The starting design was a 75-residue helical minibinder that lay with its first two helices against a strand and the neighbouring helices of its target, bacterial protein-N(pi)-phosphohistidine--D-fructose phosphotransferase. Nothing was measured experimentally; all structures and binding effects were computational predictions.

Target sequence: MNIVAITACTSGIAHTYIAKEKLIKAAQSLGHSIYVETQGTIGVENELRKENIAEADVVIIAADIKVSGKERFAGKRIVEVPTQLLIKSPKALINKLQEDMIPKV

Starting design: SAAEDLLDIVRDYRDFARNNPEVSRDNVRFIRDFFEDMMREMLAAGEMSEAQLREIRELLEELDEMIREMEEAEN

Predicted starting complex, target first:
Amino acid sequence: MNIVAITACTSGIAHTYIAKEKLIKAAQSLGHSIYVETQGTIGVENELRKENIAEADVVIIAADIKVSGKERFAGKRIVEVPTQLLIKSPKALINKLQEDMIPKV
Amino acid sequence: SAAEDLLDIVRDYRDFARNNPEVSRDNVRFIRDFFEDMMREMLAAGEMSEAQLREIRELLEELDEMIREMEEAEN
Repeated sequence: MNIVAITACTSGIAHTYIAKEKLIKAAQSLGHSIYVETQGTIGVENELRKENIAEADVVIIAADIKVSGKERFAGKRIVEVPTQLLIKSPKALINKLQEDMIPKV
Repeated sequence: SAAEDLLDIVRDYRDFARNNPEVSRDNVRFIRDFFEDMMREMLAAGEMSEAQLREIRELLEELDEMIREMEEAEN
């Protein structure tokens, strides 16, 4: 799966980066492509490229605050979760998303 | 504990969904089903007390009610 994600949290910069790190490691260990943009009080970091958004199979928004630029994902499968879910259960979430994306006979 | 962590996440999501009515119905349904899968795994592993199970069931029922309300609003 090609995954693009946004992580955003007001609780502190470290919490946002922990969620990003957990998500990247989980996706890579399961063999998925992933790009992660962070949004915080200092602004946007690692802004998702339009090319990567166009190729994405799913968009994960792990945010405890409002995120900017959701219109970029029009027509994509979007899943919005609190950042704590990604910190605690990132692999289980990605596996569930993959199961929903693959039709079963 | 893992069961306490799950309860915290479900409570946070319930509050998130309640405070953000723009969240899609499909998103709430997906996450609700994800929580049920996790609950069942913990129950099978013996990692969940009766009180924790009762609370998660109540929280999942709140999410189900939100989903039903969203379906009615779309009609």

From binder helix 2, Phe30 and Phe34 covered a largely nonpolar patch around target Leu93, Asn27 hydrogen-bonded to the backbone of target Glu80, and Asp37 paired with target Lys96. From helix 1, Ile9 met target Leu85 and Asp5 paired with target Lys88. Each step edited the best binder so far, called the parent sequence.

## Step 1: Positions 12, 30 and 31

The edits were aspartate 12 to alanine, phenylalanine 30 to leucine and isoleucine 31 to methionine. On the target, Asp12 had grazed Gln84, Phe30 had covered Val79, Leu93, Lys96, Leu97 and Asp100, and Ile31 had touched Val81. The edits had a roughly neutral influence on predicted binding and were not kept. Ala12 lacked steady contact, Leu30 missed target Leu93 and Leu97, and Met31 retained Val81. A smaller hydrophobe at 30 seemed tolerable here.

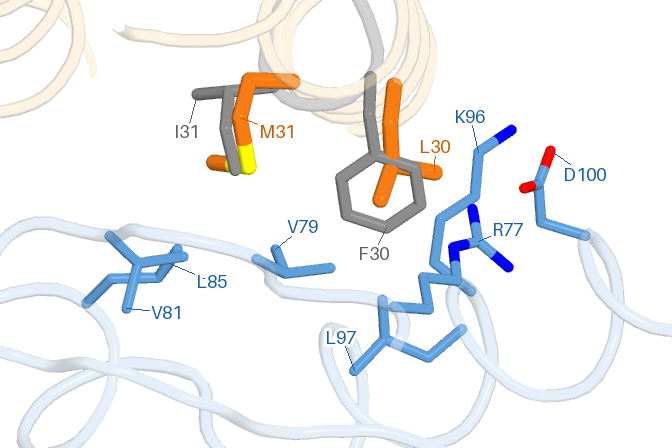
Phenylalanine 30 to leucine and isoleucine 31 to methionine (old gray, new orange), with target Val79, Val81 and Lys96 (blue). Throughout, dashed lines are the polar contacts of just the one model drawn; only those that persist from model to model count as bonds in the text.

## Step 2: Positions 26 and 34

Aspartate 26 to arginine altered a residue without a steady partner; phenylalanine 34 to leucine altered one touching target Leu85, Ala92, Leu93 and Lys96. Predicted affinity was higher, and the variant became the parent sequence. Leu34 kept all but Leu85, Arg26 lay against target Arg77 despite their like charges, and binder Phe16 gained target Val81. The smaller leucine may have let the helices settle better.

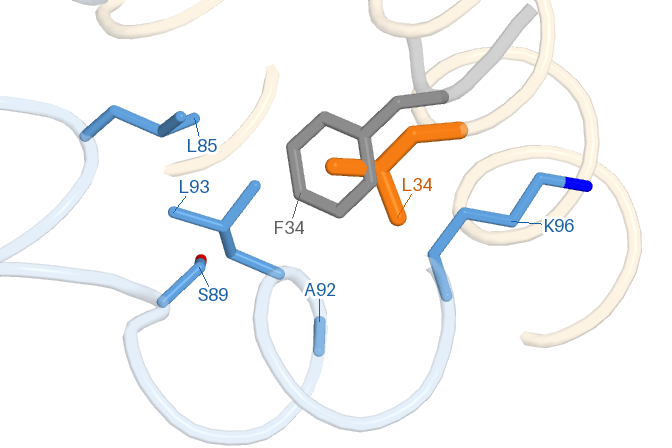
Phenylalanine 34 to leucine, with target Ala92, Leu93 and Lys96.

## Step 3: Positions 26 and 34

Arginine 26 to tyrosine and leucine 34 to valine replaced the residues against target Arg77 and the Leu93 patch. The pair greatly weakened predicted affinity and was discarded. Tyr26 found no lasting partner, and Val34 gained target Leu85 but lost Ala92 and Leu93. Short, β-branched valine probably fell short of the patch.

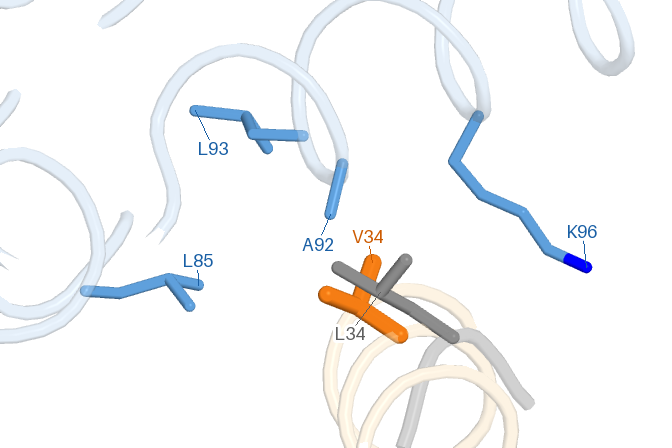
Leucine 34 to valine, with target Leu85, Ala92 and Leu93.

## Step 4: Positions 26 and 30

Arginine 26 to tyrosine, beside target Arg77, came with phenylalanine 30 to lysine, over target Val79, Leu93 and Leu97. This binder was predicted to fall far behind the parent sequence, which stayed. No reliable pose emerged, plausibly because lysine brought charge onto a nonpolar surface.

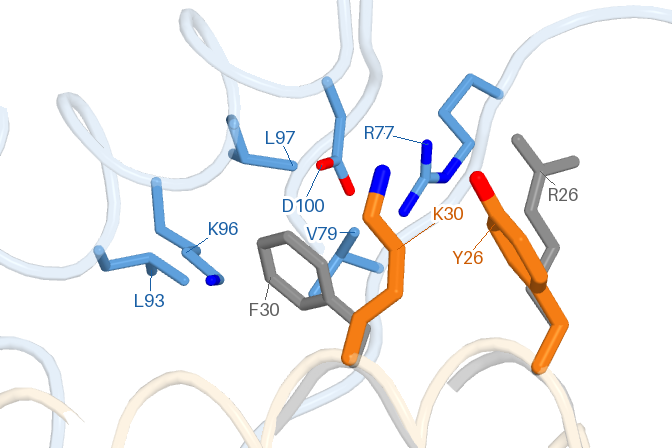
Phenylalanine 30 to lysine and arginine 26 to tyrosine, overlaid on the earlier pose, with target Arg77 and Leu93.

## Step 5: Positions 5, 9 and 16

The edits were aspartate 5 to leucine, isoleucine 9 to valine and phenylalanine 16 to tyrosine. Asp5 and Ile9 had both met target Lys88, while Phe16 had spanned target Glu80 to Pro82. Swapped into the parent sequence, they impaired modelled binding and were dropped. Leu5 lost the salt bridge, Val9 left Lys88, and Tyr16 traded its packing for a hydrogen bond to Glu80, apparently too little compensation.

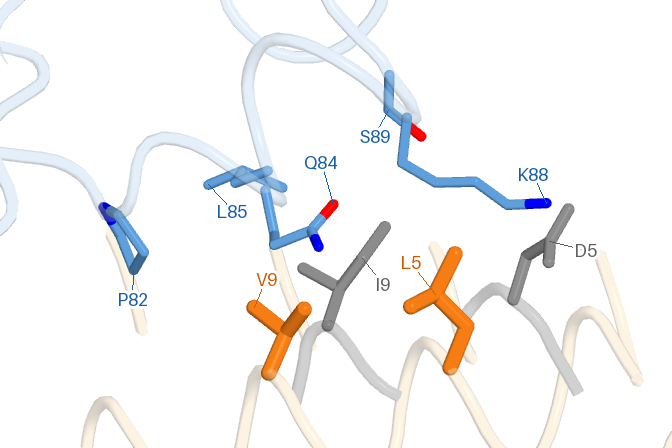
Isoleucine 9 to valine and aspartate 5 to leucine, with target Leu85 and Lys88.

## Step 6: Positions 16 and 30

Phenylalanine 16 to proline and phenylalanine 30 to histidine replaced rings lying around target Val81 and Leu93, respectively. With both in place, the modelled binder appeared to underperform badly and was set aside. Its placement was uncertain; proline may have disrupted helix 1, and histidine may have been too polar.

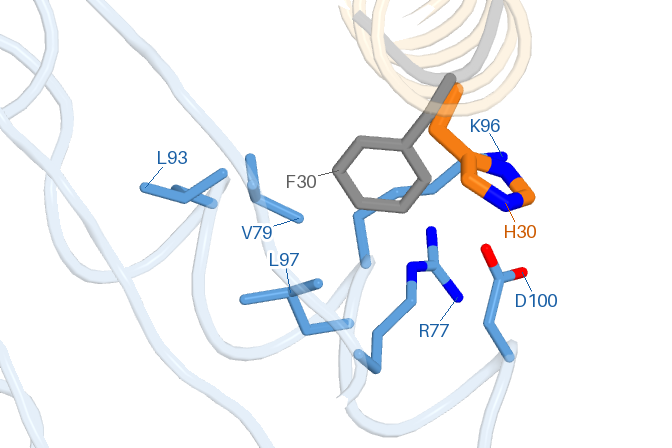
Phenylalanine 30 to histidine, overlaid on the earlier pose, with target Val79 and Leu93.

## Step 7: Positions 8 and 34

Aspartate 8 to leucine changed a salt-bridge partner of target Lys88, and leucine 34 to tyrosine changed the residue on target Ala92 and Leu93. The edits strongly disfavored predicted binding and were not kept. Without a dependable pose, the lost charge and tyrosine's bulk and hydroxyl remained only possible causes.

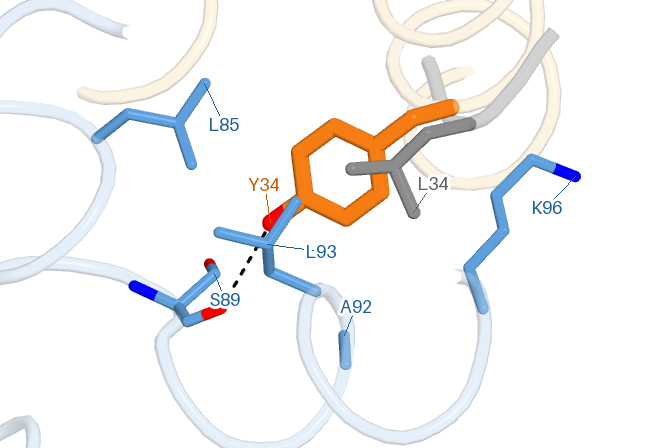
Leucine 34 to tyrosine, with target Leu85, Ala92 and Leu93.

## Step 8: Positions 13 and 23

Tyrosine 13 to phenylalanine altered a ring on target Pro82; valine 23 to isoleucine altered a loop residue with no steady contact. Computed affinity exceeded that of the parent sequence, and both were carried forward. Phe13 stayed on Pro82, and Ile23 brushed target Glu80. These small differences did not explain the gain.

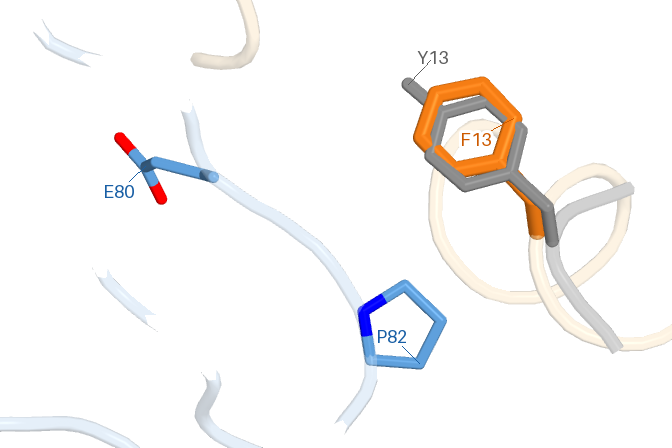
Tyrosine 13 to phenylalanine, with target Glu80 and Pro82.

## Step 9: Positions 10, 16 and 33

The edits were valine 10 to alanine, phenylalanine 16 to methionine and aspartate 33 to asparagine. Val10 had lacked a steady partner, Phe16 had spanned target Glu80 to Pro82, and Asp33 had grazed target Lys96. The set improved predicted affinity and was adopted. The edited positions kept their contacts, while binder Leu34 gained target Leu85 and binder Asp8, Ile31 and Phe35 lost interactions, leaving the cause unclear.

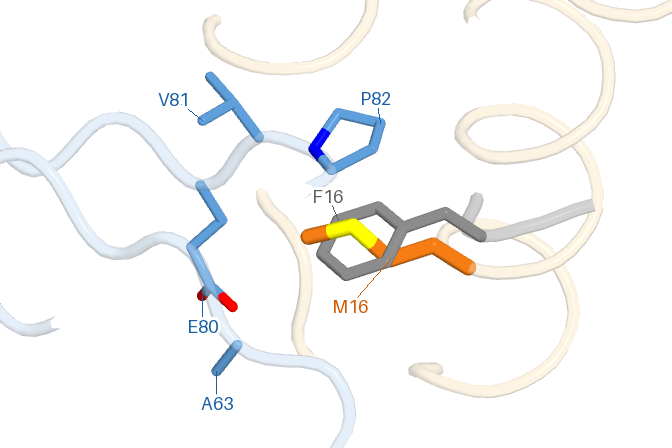
Phenylalanine 16 to methionine, with target Glu80, Val81 and Pro82.

## Step 10: Positions 9, 30 and 37

Isoleucine 9 to threonine, phenylalanine 30 to leucine and aspartate 37 to tyrosine changed residues meeting the target around Leu85, Leu93 and Lys96, respectively. This binder was predicted to underperform the parent sequence, which stood. Thr9 kept only Leu85, Leu30 missed Leu93, and Tyr37 lost the salt bridge. Since Leu30 had been tolerated in step 1, the other edits perhaps mattered more.

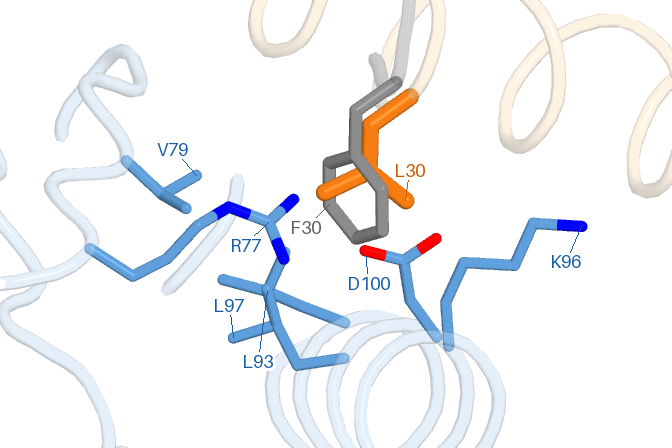
Phenylalanine 30 to leucine, with target Val79, Leu93 and Leu97.

## Step 11: Positions 26 and 34

Arginine 26 to lysine, against target Arg77, accompanied leucine 34 to histidine, on target Leu85, Ala92, Leu93 and Lys96. Introduced into the parent sequence, they impaired computed binding and were dropped. Both new residues kept the same neighbours, suggesting a cost for burying polar histidine.

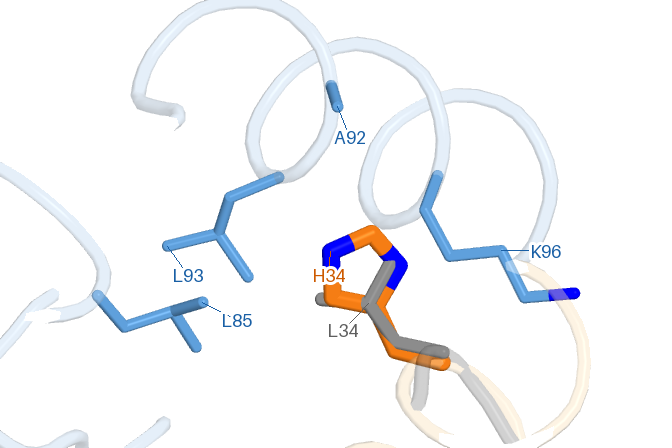
Leucine 34 to histidine, with target Leu85, Ala92 and Leu93.

## Step 12: Positions 5, 12 and 27

The edits were aspartate 5 to valine, aspartate 12 to lysine and asparagine 27 to glutamate. The old residues had engaged target Lys88, Pro82 and the Glu80 backbone, respectively. With these in place, the modelled binder appeared far weaker and was discarded. No trustworthy pose was found. Glutamate, unable to donate a hydrogen bond, may have lost the backbone link and repelled Glu80.

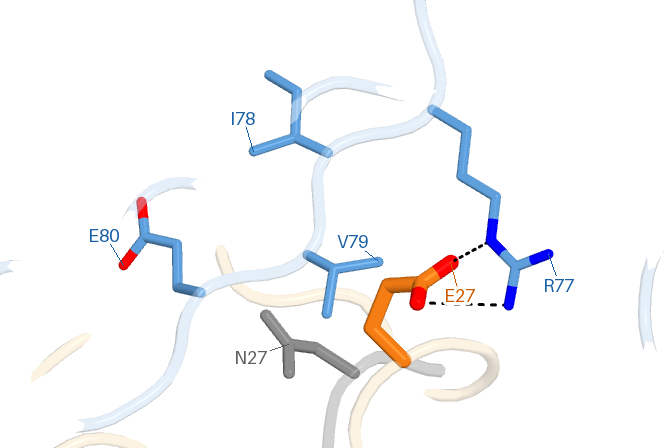
Asparagine 27 to glutamate, with target Val79 and Glu80.

## Step 13: Positions 31 and 38

Isoleucine 31 to phenylalanine and methionine 38 to glutamine changed residues lightly touching the target around Val81 and at Ser89, respectively. They strongly disfavored predicted binding and were not kept. Phe31 pressed on target Val79, Val81, Leu85 and Leu93, while binder Leu34 lost both leucines. The ring may have crowded its neighbour out.

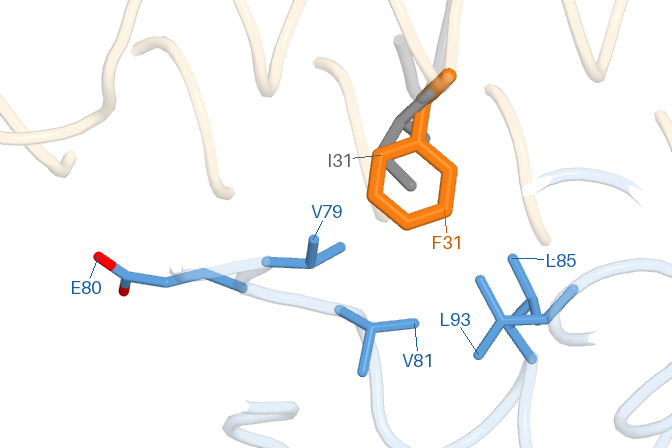
Isoleucine 31 to phenylalanine, with target Val81, Leu85 and Leu93.

## Step 14: Positions 13 and 30

Phenylalanine 13 to isoleucine and phenylalanine 30 to alanine replaced the rings on target Pro82 and the Leu93 patch. Expected affinity was far lower, so the parent sequence remained. The binder could not be placed reliably, probably because alanine left the patch uncovered.

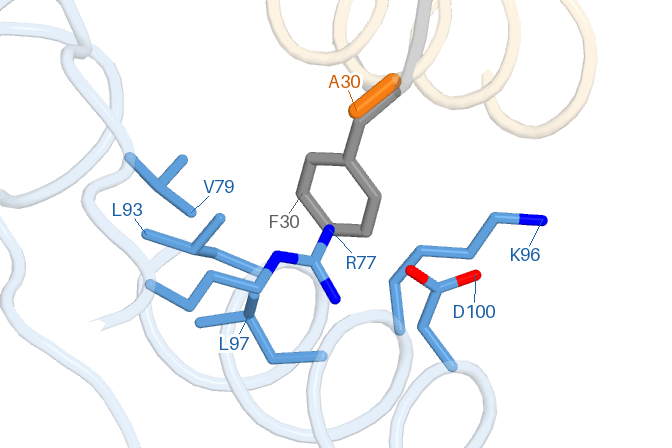
Phenylalanine 30 to alanine, overlaid on the earlier pose, with target Leu93 and Leu97.

## Step 15: Positions 13, 30 and 37

Phenylalanine 13 to serine, phenylalanine 30 to tyrosine and aspartate 37 to glutamate altered partners of target Pro82, Leu93 and Lys96, respectively. They sharply weakened predicted affinity and were dropped. Ser13 and Glu37 kept their partners, but Tyr30 hydrogen-bonded to the Leu93 backbone, and both it and binder Leu34 stopped packing against that residue. Accommodating the hydroxyl may have loosened the nonpolar core.

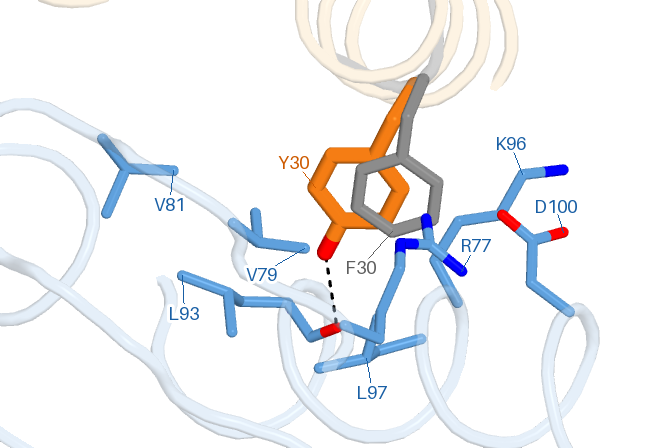
Phenylalanine 30 to tyrosine, with target Val79, Leu93 and Leu97.

## Step 16: Positions 5 and 37

Aspartate 5 to threonine and aspartate 37 to glutamate changed the residues meeting target Lys88 and Lys96. This binder was predicted to trail the parent sequence and was set aside. Both contacts survived, but Glu37 approached target Glu99, and binder Ile9 lost Lys88. Repulsion between the acids may have contributed.

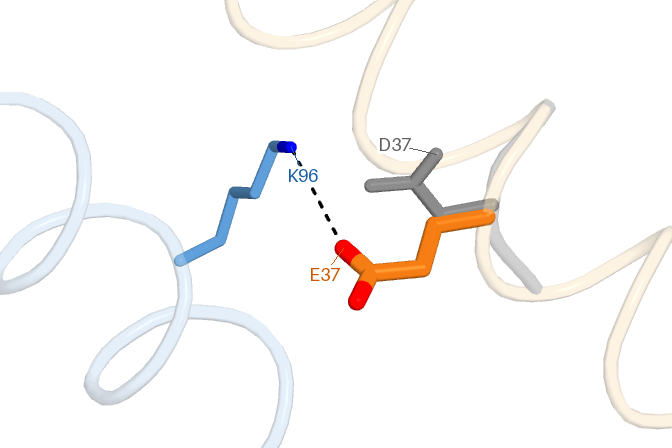
Aspartate 37 to glutamate, with target Lys96.

## Step 17: Positions 29, 31 and 53

The edits were arginine 29 to glutamate, isoleucine 31 to methionine and leucine 53 to alanine. Ile31 had skimmed the target around Val81; the others had no steady contact. Swapped in, the edits boosted predicted binding and were carried forward. Met31 rested on target Val81 and Leu85, perhaps fitting flexibly where phenylalanine had crowded. It could not take sole credit, having also appeared in the neutral step 1.

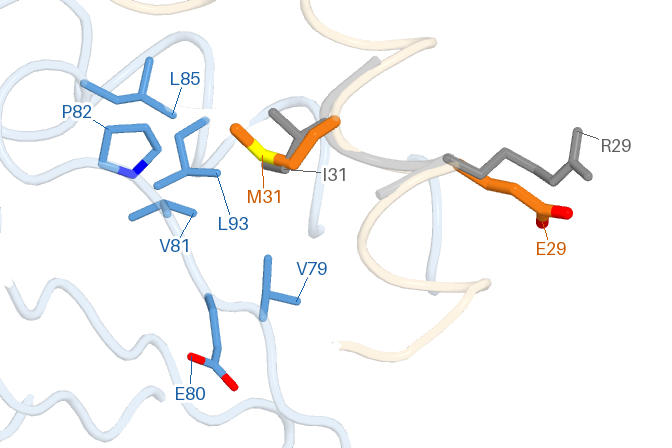
Isoleucine 31 to methionine and arginine 29 to glutamate, with target Val81 and Leu85.

## Step 18: Positions 9, 22 and 34

The edits were isoleucine 9 to methionine, glutamate 22 to aspartate and leucine 34 to phenylalanine. Ile9 had touched target Gln84, Leu85 and Lys88, Glu22 nothing steadily, and Leu34 the target's Leu93 patch. With these in place, the modelled binder appeared to underperform and was not kept. Met9 lost Lys88, while Phe34 added Leu85. As step 2 had suggested, broader contact at 34 did not necessarily help.

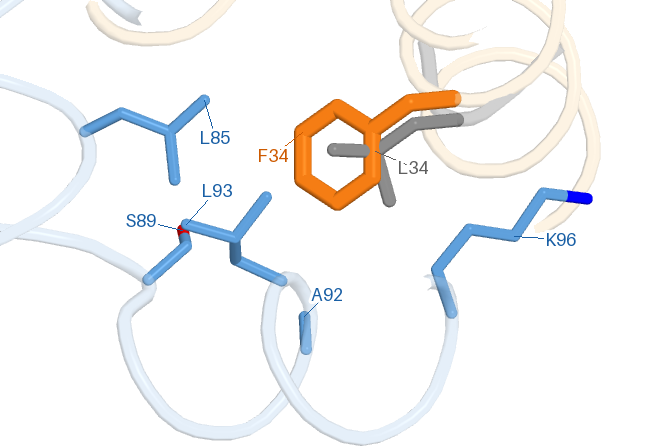
Leucine 34 to phenylalanine, with target Leu85, Ala92 and Leu93.

## The resulting design

The best design came from step 17, retained the edits of steps 2, 8 and 9, and was predicted to bind far better than the start.

Final sequence: SAAEDLLDIARDFRDMARNNPEISRRNVEFMRNLFEDMMREMLAAGEMSEAQAREIRELLEELDEMIREMEEAEN

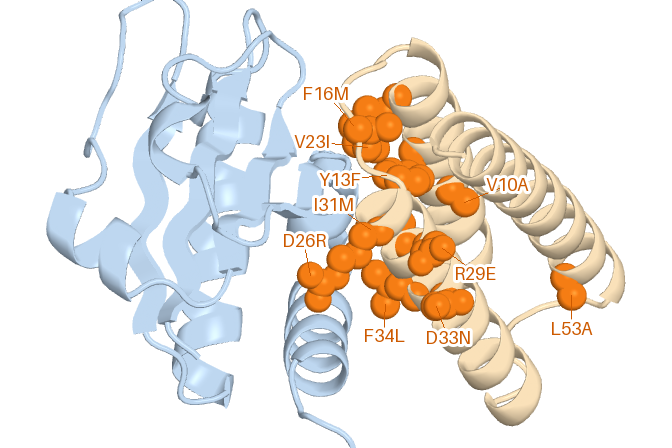
The final complex, with the target pale blue, the binder pale orange and side chains differing from the start as orange spheres.

Because edits always came in groups, preferences at single positions remained inferences. The predictions favored a fitted nonpolar core on binder helix 2: phenylalanine at 30 over target Val79, Leu93 and Leu97, flexible methionine at 31 on Val81 and Leu85, and leucine at 34 on Ala92 and Leu93. Binder Ile9, Phe13 and Met16 extended this surface along the target from Glu80 to Lys88.

At the rim, they favored binder Asn27 for the target's Glu80 backbone, aspartates at 5 and 37 for target Lys88 and Lys96, and Arg26, which finally paired with target Asp100. They disfavored variants with polar or tiny residues at 30, polar, aromatic or short branched residues at 34, a ring at 31, an acid at 27, or replacements for Asp5, Ile9 and Asp37.